The binder covers a broad surface of its target, running from a small sheet, across the side of a helix, to a long stretch of loops and short strands near the C-terminus. Aromatic and aliphatic side chains mingle there with charged ones and exposed backbone. The target is an NADH-quinone oxidoreductase, or possibly one domain of it, from an unclassified member of candidate division Zixibacteria.

Target sequence: MTSEEIKKIVTEKFPDKLKEAKILGFEPSFIVEKGTVLEVCRFVKESKELSFDLLSCMSGADYPDRFEMVYLLFSFSRKHKMSLKVQLPKDNPEVESATAVWKGADWYEREIAELLGIKFKNHPDLRPLLLPEDWNEGYPLRKDWTGKDFIKMPDVK

The starting design, a 71-residue minibinder: SRIDRAPLHIRREGAFLFVVVELPNGASIGQAIKLDRADAERMTPDELRELARRELAKRPEFQPLIATDEQ

Predicted complex (target, then binder):
Amino acid sequence: MTSEEIKKIVTEKFPDKLKEAKILGFEPSFIVEKGTVLEVCRFVKESKELSFDLLSCMSGADYPDRFEMVYLLFSFSRKHKMSLKVQLPKDNPEVESATAVWKGADWYEREIAELLGIKFKNHPDLRPLLLPEDWNEGYPLRKDWTGKDFIKMPDVK
Amino acid sequence: SRIDRAPLHIRREGAFLFVVVELPNGASIGQAIKLDRADAERMTPDELRELARRELAKRPEFQPLIATDEQ
């Protein structure tokens, strides 16, 4: 299915809940309201025409004014791609876990939660993946993290 | 590749290397790398930057996000 055909199906199903976005190679791309994201995920996976059965990856992005979740999706049977973005407030960055739709979301969400501090509601076991369980140095991939750079810029180049 | 040229910040705490890429649109994305003890004690800053770029290139989400923001 073409990007325009996928876009038509998804926008007709969710009028007024989506904004267009762009991620090269993963079009159509949509910004989705966080309260609607799980419903959109279920629809694009379960639709026979769309059949987005693979979460290729998830990532969290830290903007000056917000966090943003990115979901890169693939269909093995249809050989087509799309992506979703969800914008989250800095003061309570929380979104529904995508593990209800794709089991592959489990480890991505654990990593994102421990490194950026985004919370994933209804994740079955949201515990650290990479960092030690006794880690108390905050969220090391955040822009505002006060950890120290150990690499001296002037001495290196 | 575009990931070889993106602005890179490396932050360290103990055996962890936190690698952050700044995108032109003001976002940052990144990952954590756990070093073994020998590498943590031995590697130079240039070696750590090269390691960081190799590890970033393995993540399939970073190239599309970087390429989009360069358009």
């Amino acid at each position: 299915m073409t990007s325009e055909e996928i876009k038509k199906i998804v926008t007709e199903k969710f009028p007024d809940k989506l904004k267009e976005a762009k991620i090269l190679g993963f079009e159509p791309s949509f910004i989705v309201e966080k309260g609607t994201v799980l419903e959109v995920c279920r629809f694009v996976k379960e639709s026979k025409e769309l059949s987005f059965d693979l979460l290729s990856c998830m990532s969290g992005a830290d903007y000056p004014d917000r966090f943003e979740m990115v979901y890169l999706l693939f269909s093995f049977s249809r050989k087509h791609k799309m992506s979703l973005k969800v914008q989250l407030p800095k003061d309570n960055p929380e979104v529904e876990s995508a593990t209800a739709v794709w089991k592959g979301a489990d480890w991505y969400e654990r990593e994102i939660a421990e490194l950026l501090g985004i919370k994933f509601k209804n994740h079955p076991d949201l515990r650290p993946l990479l960092l030690p369980e006794d880690w108390n140095e905050g969220y090391p991939l955040r822009k505002d993290w006060t950890g120290k750079d150990f690499i001296k810029m002037p001495d290196v180049k | 590749s575009r990931i070889d040229r993106a602005p890179l910040h490396i932050r360290r705490e103990g055996a962890f290397l936190f690698v952050v890429v700044e995108l032109p649109n003001g976002a940052s994305i990144g990952q954590a790398i756990k070093l073994d003890r020998a590498d943590a004690e031995r590697m130079t800053p240039d070696e750590l930057r090269e390691l960081a770029r190799r590890e970033l290139a393995k993540r399939p989400e970073f190239q599309p996000l970087i390429a989009t923001d360069e358009q």

All structures and effects here come from a computer model's assessment of the interface, and none is measured. Each design is compared with the parent sequence, the best one so far, and its substitutions are dropped unless it becomes the new parent.

What happens when the binder's Ser28 changes to Val? The design ranks worse. Both residues, in the third strand, make a backbone hydrogen bond with the target's Asp62 and lie against its Lys143. The contacts don't explain the drop, though a small polar side chain may suit a lysine neighbor better.

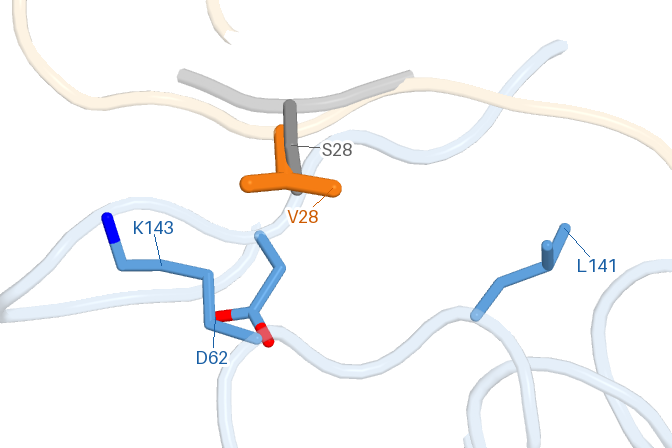
Ser28 to Val near the target's Asp62, Leu141 and Lys143, with the old side chain gray, the new one orange and target residues blue. These views use one predicted model apiece and draw its polar contacts as dashes; the discussion ignores those that don't recur across predictions.

How does Phe18 to Tyr fare in the second strand? Predicted binding is much weaker. Phe18 nestles among the target's Leu115, Leu131, Trp135, Pro140 and Trp145. Tyrosine gains Leu141 but loses Leu115 and Trp135, and the binder's Phe16 lets go of the target's Leu131 and Pro132. This greasy pocket probably has no place for a hydroxyl, which needs both room and a hydrogen-bonding partner.

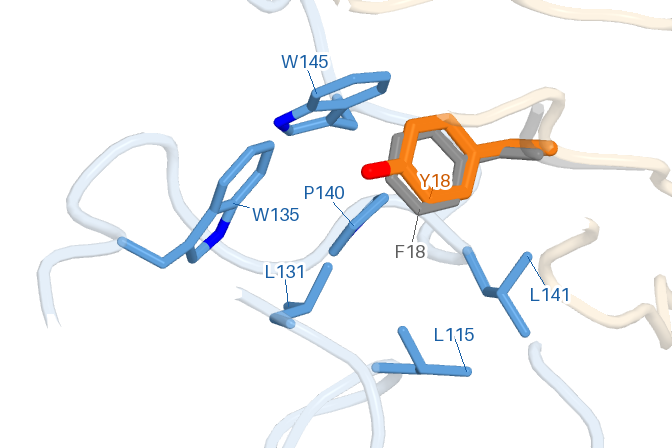
Phe18 to Tyr among the target's Leu115, Leu131, Trp135, Pro140, Leu141 and Trp145.

What about Gln31 to Glu together with Ala67 to Phe? The pair is predicted to destabilize the complex. Before and after, these positions only graze the target's Leu141 and Leu24, respectively. The losses lie elsewhere: the binder's Arg59 gives up its salt bridge to the target's Glu111, and its Arg11 and Thr68 lose hydrogen bonds to the backbone of Pro140 and Leu24. Neither substitution can be singled out.

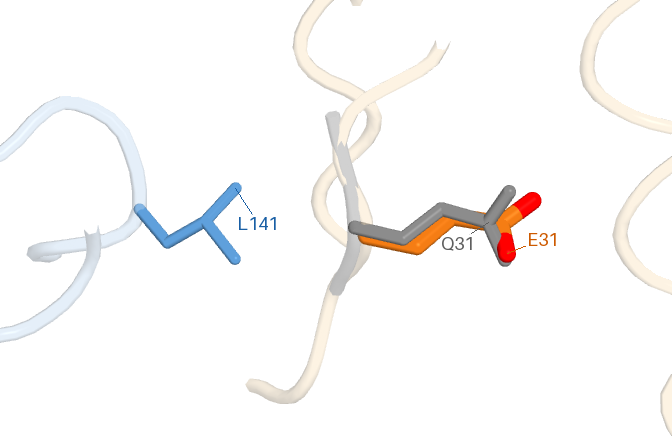
Gln31 to Glu beside the target's Leu141.

Does Pro64 to Gly, in the third helix, make a difference? The ranking is about the same. Proline rests on the target's Phe26, whereas glycine only brushes Ile23 and Leu24. The binder's Arg59 salt bridge goes, but its Ser28 and Glu61 gain hydrogen bonds to the target's Lys143 and Ser59, so the changes may offset each other.

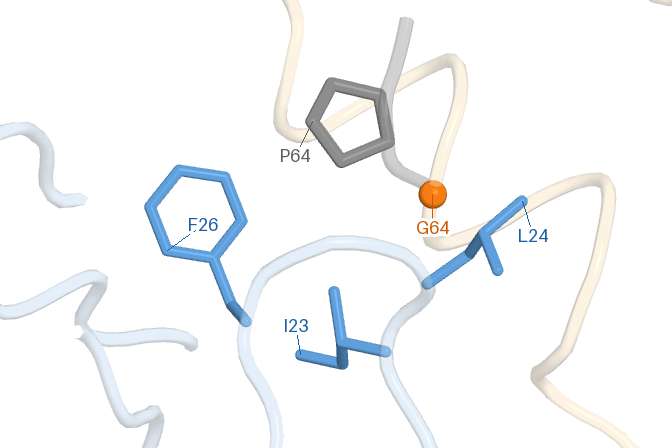
Pro64 to Gly near the target's Ile23, Leu24 and Phe26.

What does Ala27 to Tyr do in the third strand? This design ranks far worse. Alanine sits against the target's Tyr63, right beside the backbone pairing at binder position 28. With tyrosine, the model cannot place the binder reliably, so there are no new contacts to interpret. A plausible inference is that the ring is too large for the space.

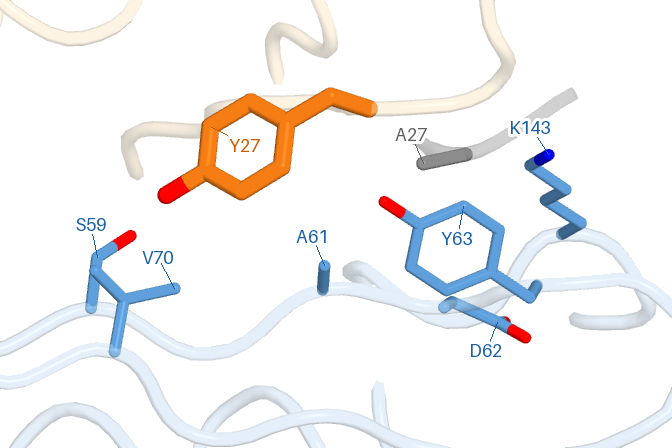
Ala27 to Tyr with the target's Ser59, Ala61, Asp62, Tyr63, Val70 and Lys143.

And Pro64 to Ile? It is predicted to stabilize the complex, and the design becomes the parent sequence. Isoleucine keeps the contact with the target's Phe26 and also reaches Leu72. Elsewhere, the binder's Ser28 gains a hydrogen bond to the target's Lys143, and its His9 meets Lys152. Since glycine here changed little, the benefit likely comes from filling hydrophobic space that proline leaves open.

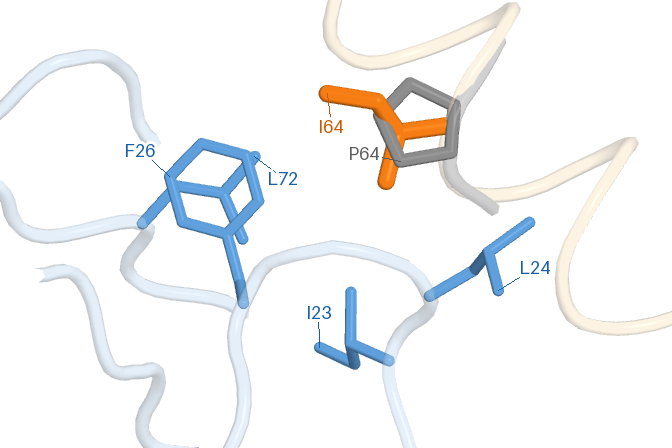
Pro64 to Ile with the target's Ile23, Leu24, Phe26 and Leu72.

How does the complex respond to Arg12 to His in the first strand? Predicted binding is essentially unchanged. Arginine skims the target's Asp149 and Phe150, while histidine settles against the Phe150 ring. The binder's Arg11 gains a salt bridge to Asp149, and its His9 and Ile10 add hydrogen bonds, but its Phe18 loses the target's Trp145. Extra contacts need not add up to a better design.

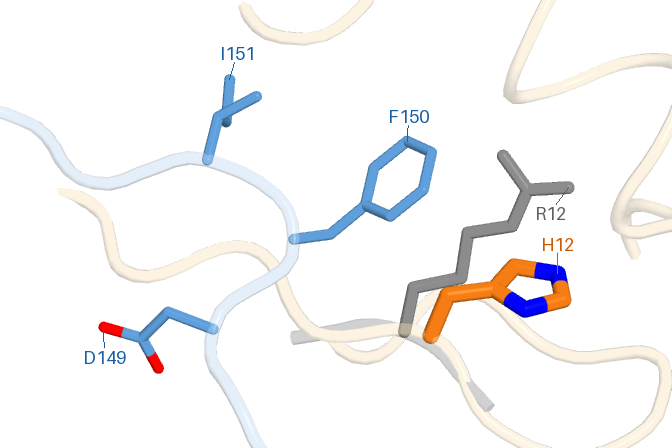
Arg12 to His beside the target's Asp149, Phe150 and Ile151.

What comes of pairing Phe16 to Tyr with Leu48 to Phe? The design ranks level with its parent. In the second strand, Tyr16 keeps phenylalanine's contacts with the target's Leu131 and Pro132, and trades packing against Leu130 for a hydrogen bond to its backbone. In the second helix, Leu48 lightly touches the target's Met153, and Phe48 finds no lasting partner.

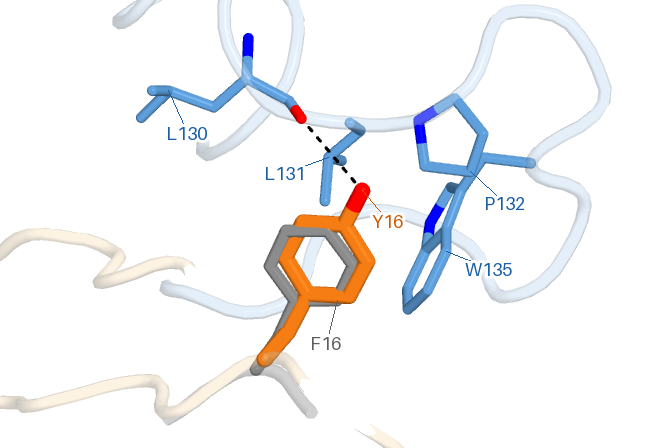
Phe16 to Tyr near the target's Leu130, Leu131, Pro132 and Trp135.

What follows from Leu8 to Ile plus His9 to Arg, both in the first strand? The ranking hardly moves. Position 8 stays at the fringe of the target's Met153, while position 9 exchanges its contact with Lys152 for a glancing one with Phe150. These positions seem to carry little of the interface.

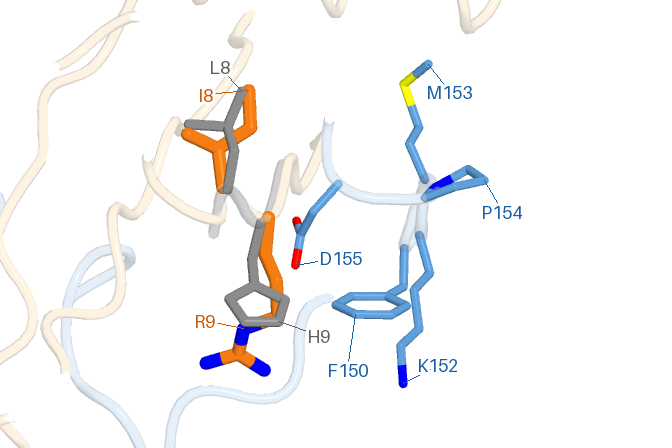
Leu8 to Ile and His9 to Arg near the target's Phe150, Lys152, Met153, Pro154 and Asp155.

How do Arg5 to Lys and Glu61 to Asn perform together? Predicted binding is weaker. Position 5, in a loop, goes from no steady contact to a faint one with the target's Val156. In the third helix, Asn61 keeps glutamate's contact with the target's Cys57 and adds a hydrogen bond to Ser59. However, the binder's Ile64 loses the target's Leu72. That may be the cost, though either substitution could be responsible.

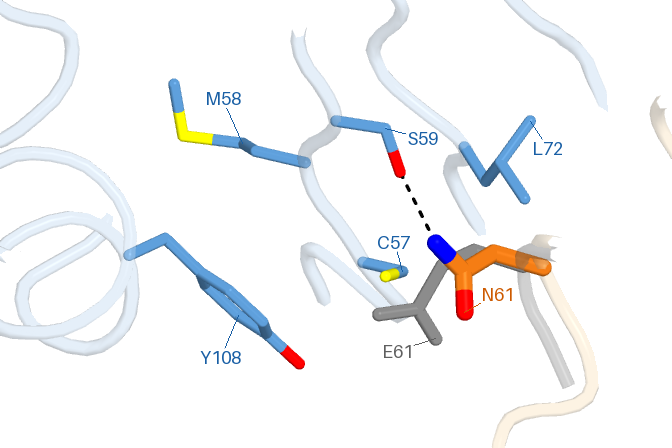
Glu61 to Asn with the target's Cys57, Met58, Ser59, Leu72 and Tyr108.

What does Leu48 to Phe do alone? It has no clear effect on the ranking. Leucine's slight touch on the target's Met153 gives way to a ring resting against Ile151. The pairing is chemically reasonable, but apparently adds little.

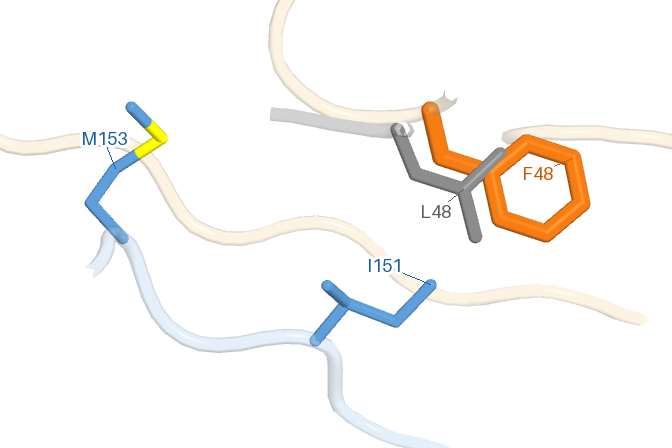
Leu48 to Phe near the target's Ile151 and Met153.

Does Ile64 to Val matter? Predicted binding stays about the same. Valine is one carbon smaller, yet still contacts the target's Phe26 and Leu72. This fits the idea that reaching both residues matters more than which branched side chain does it.

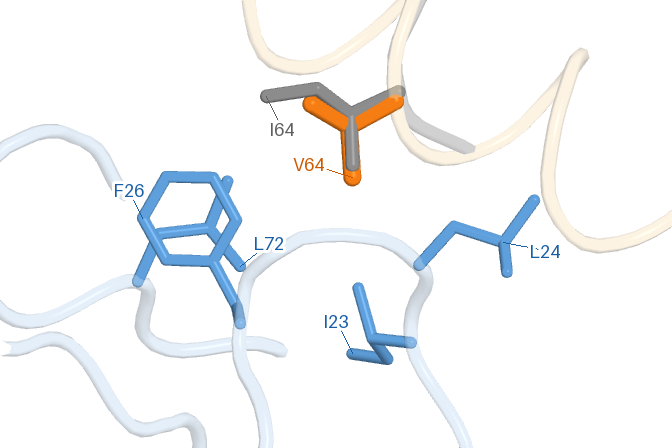
Ile64 to Val with the target's Ile23, Leu24, Phe26 and Leu72.

What is the effect of Ile10 to Leu with Asn25 to Ser? The design ranks better, and both substitutions join the parent sequence. In the first strand, Leu10 lies against the target's Met153, as isoleucine does, and adds a backbone-to-backbone hydrogen bond with Ile151. Position 25, in a loop, only skims the target's Tyr63 either way. Better strand pairing is a possible explanation, but neither substitution is tested alone.

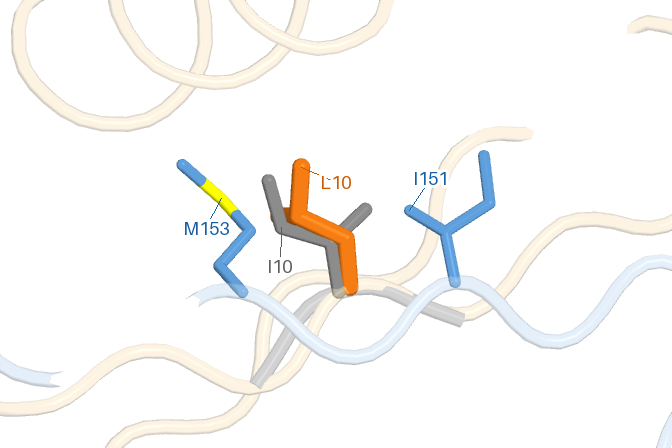
Ile10 to Leu beside the target's Ile151 and Met153.

How does Phe16 to Tyr fare alone in this parent? It ranks about the same. The hydroxyl again bonds to the backbone of the target's Leu130 in place of a packing contact, and the ring stays on Leu131 and Pro132. Meanwhile, the binder's Arg49 loses the target's Met153. A hydroxyl is probably tolerated here, unlike at binder position 18, because it finds a partner.

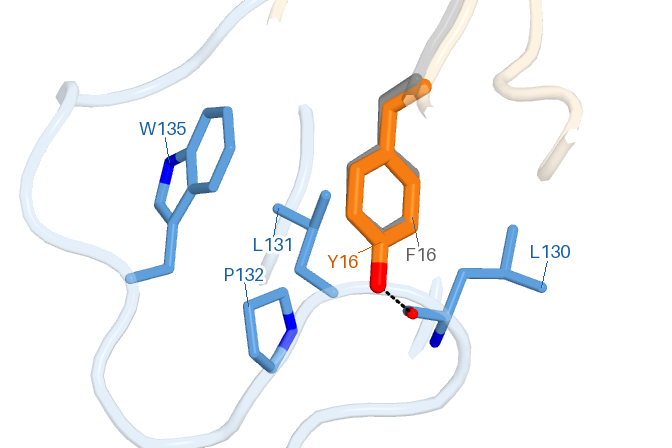
Phe16 to Tyr with the target's Leu130, Leu131, Pro132 and Trp135.

And Phe16 to Tyr combined with Leu48 to Phe in this parent? Predicted binding shows no real change. Tyr16 keeps all of phenylalanine's contacts along with its bond to the target's Leu130, Phe48 sits more firmly on the target's Ile151 than leucine does, and the binder's Val20 meets the target's Leu141. The contacts don't explain why these additions bring no gain.

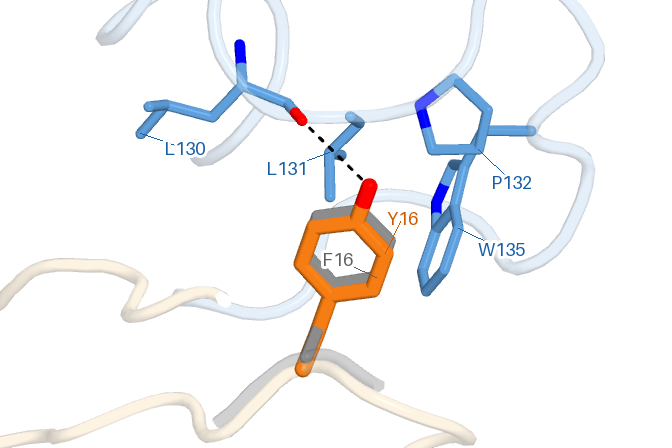
Phe16 to Tyr beside the target's Leu130, Leu131, Pro132 and Trp135.

What happens with Ala32 to Pro and Ala67 to Gln? They are predicted to destabilize the complex greatly. Pro32 keeps alanine's contact with the target's Leu115 and adds Leu130, while position 67 still only grazes Leu24. The binder's Ile64 loses the target's Leu72, and its Glu13 approaches the like-charged Asp149. Proline lacks a backbone NH and may distort the third strand, though the two substitutions cannot be separated.

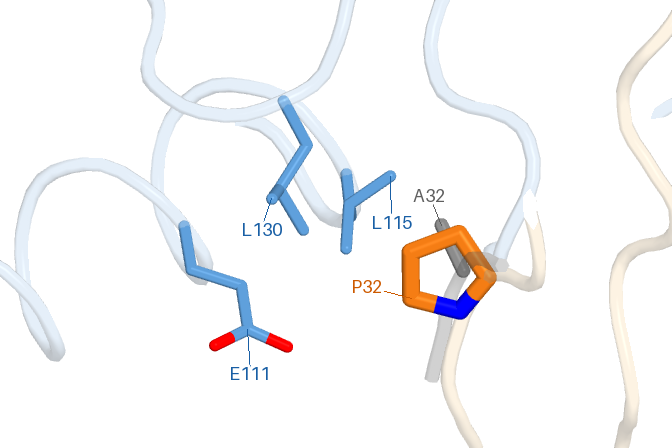
Ala32 to Pro near the target's Glu111, Leu115 and Leu130.

How about Thr68 to Tyr in the third helix? The design ranks worse. Threonine leans on the target's Ile23 and hydrogen-bonds to the backbone of Leu24. Tyrosine merely rests against Leu24, presumably because its hydroxyl sits too far out to make the same bond.

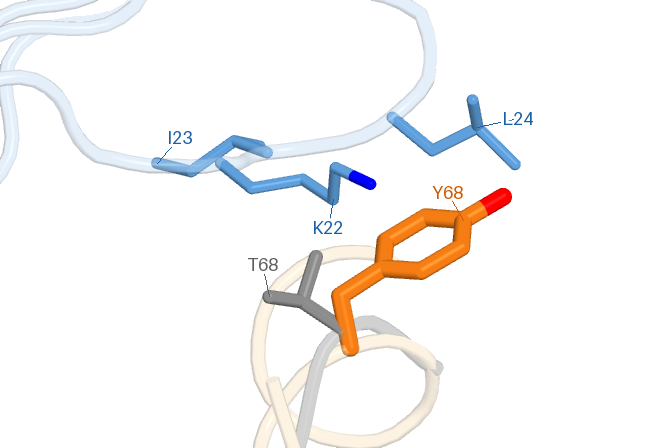
Thr68 to Tyr with the target's Lys22, Ile23 and Leu24.

Where do Leu10 to Tyr and Glu22 to Ile leave the design? It ranks on a par with the parent sequence. Tyr10 keeps the backbone bond to the target's Ile151 and the Met153 contact, and also lies against Ile151. The binder's Leu8 gains a backbone bond to Met153. In the second strand, Ile22 forfeits glutamate's salt bridge to the target's Lys143, and the binder's Ser28 loses its hydrogen bond to that lysine. Gains and losses may cancel.

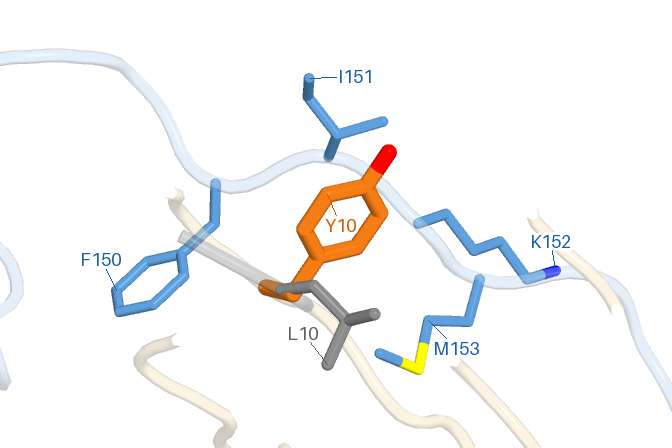
Leu10 to Tyr near the target's Phe150, Ile151, Lys152 and Met153.

The best design overall carries Ile10 to Leu, Asn25 to Ser and Pro64 to Ile. It ranks far better than the start, and its interface is predicted with confidence.

Final sequence: SRIDRAPLHLRREGAFLFVVVELPSGASIGQAIKLDRADAERMTPDELRELARRELAKRPEFQILIATDEQ

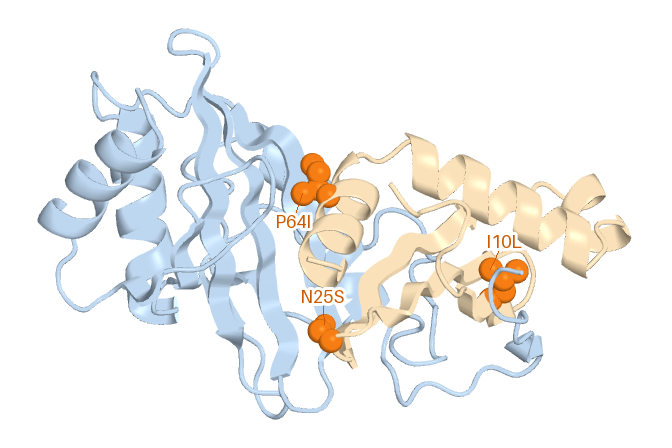
The whole final complex, with the target pale blue, the binder pale orange and side chains that differ from the start as orange spheres.

For this target, the predictions favor well-fitted hydrophobic side chains: Phe at binder position 18 in the pocket around the target's Leu115, Trp135 and Trp145, Ile or Val at 64 reaching Phe26 and Leu72, and Phe or Tyr at 16 over Leu131 and Pro132. They also favor small residues in the binder's third strand, with Ala27 against the target's Tyr63 and Ser28 beside Asp62 and Lys143. Backbone hydrogen bonds recur too, from the binder's Leu10 to the target's Ile151, from Arg11 to Pro140 and Arg142, and from Thr68 to Leu24.

The predictions argue against a hydroxyl on the ring at binder position 18, a large ring at 27 or 68, valine at 28 and, less certainly, proline at 32. Added contacts at positions 12 and 48 bring no predicted benefit.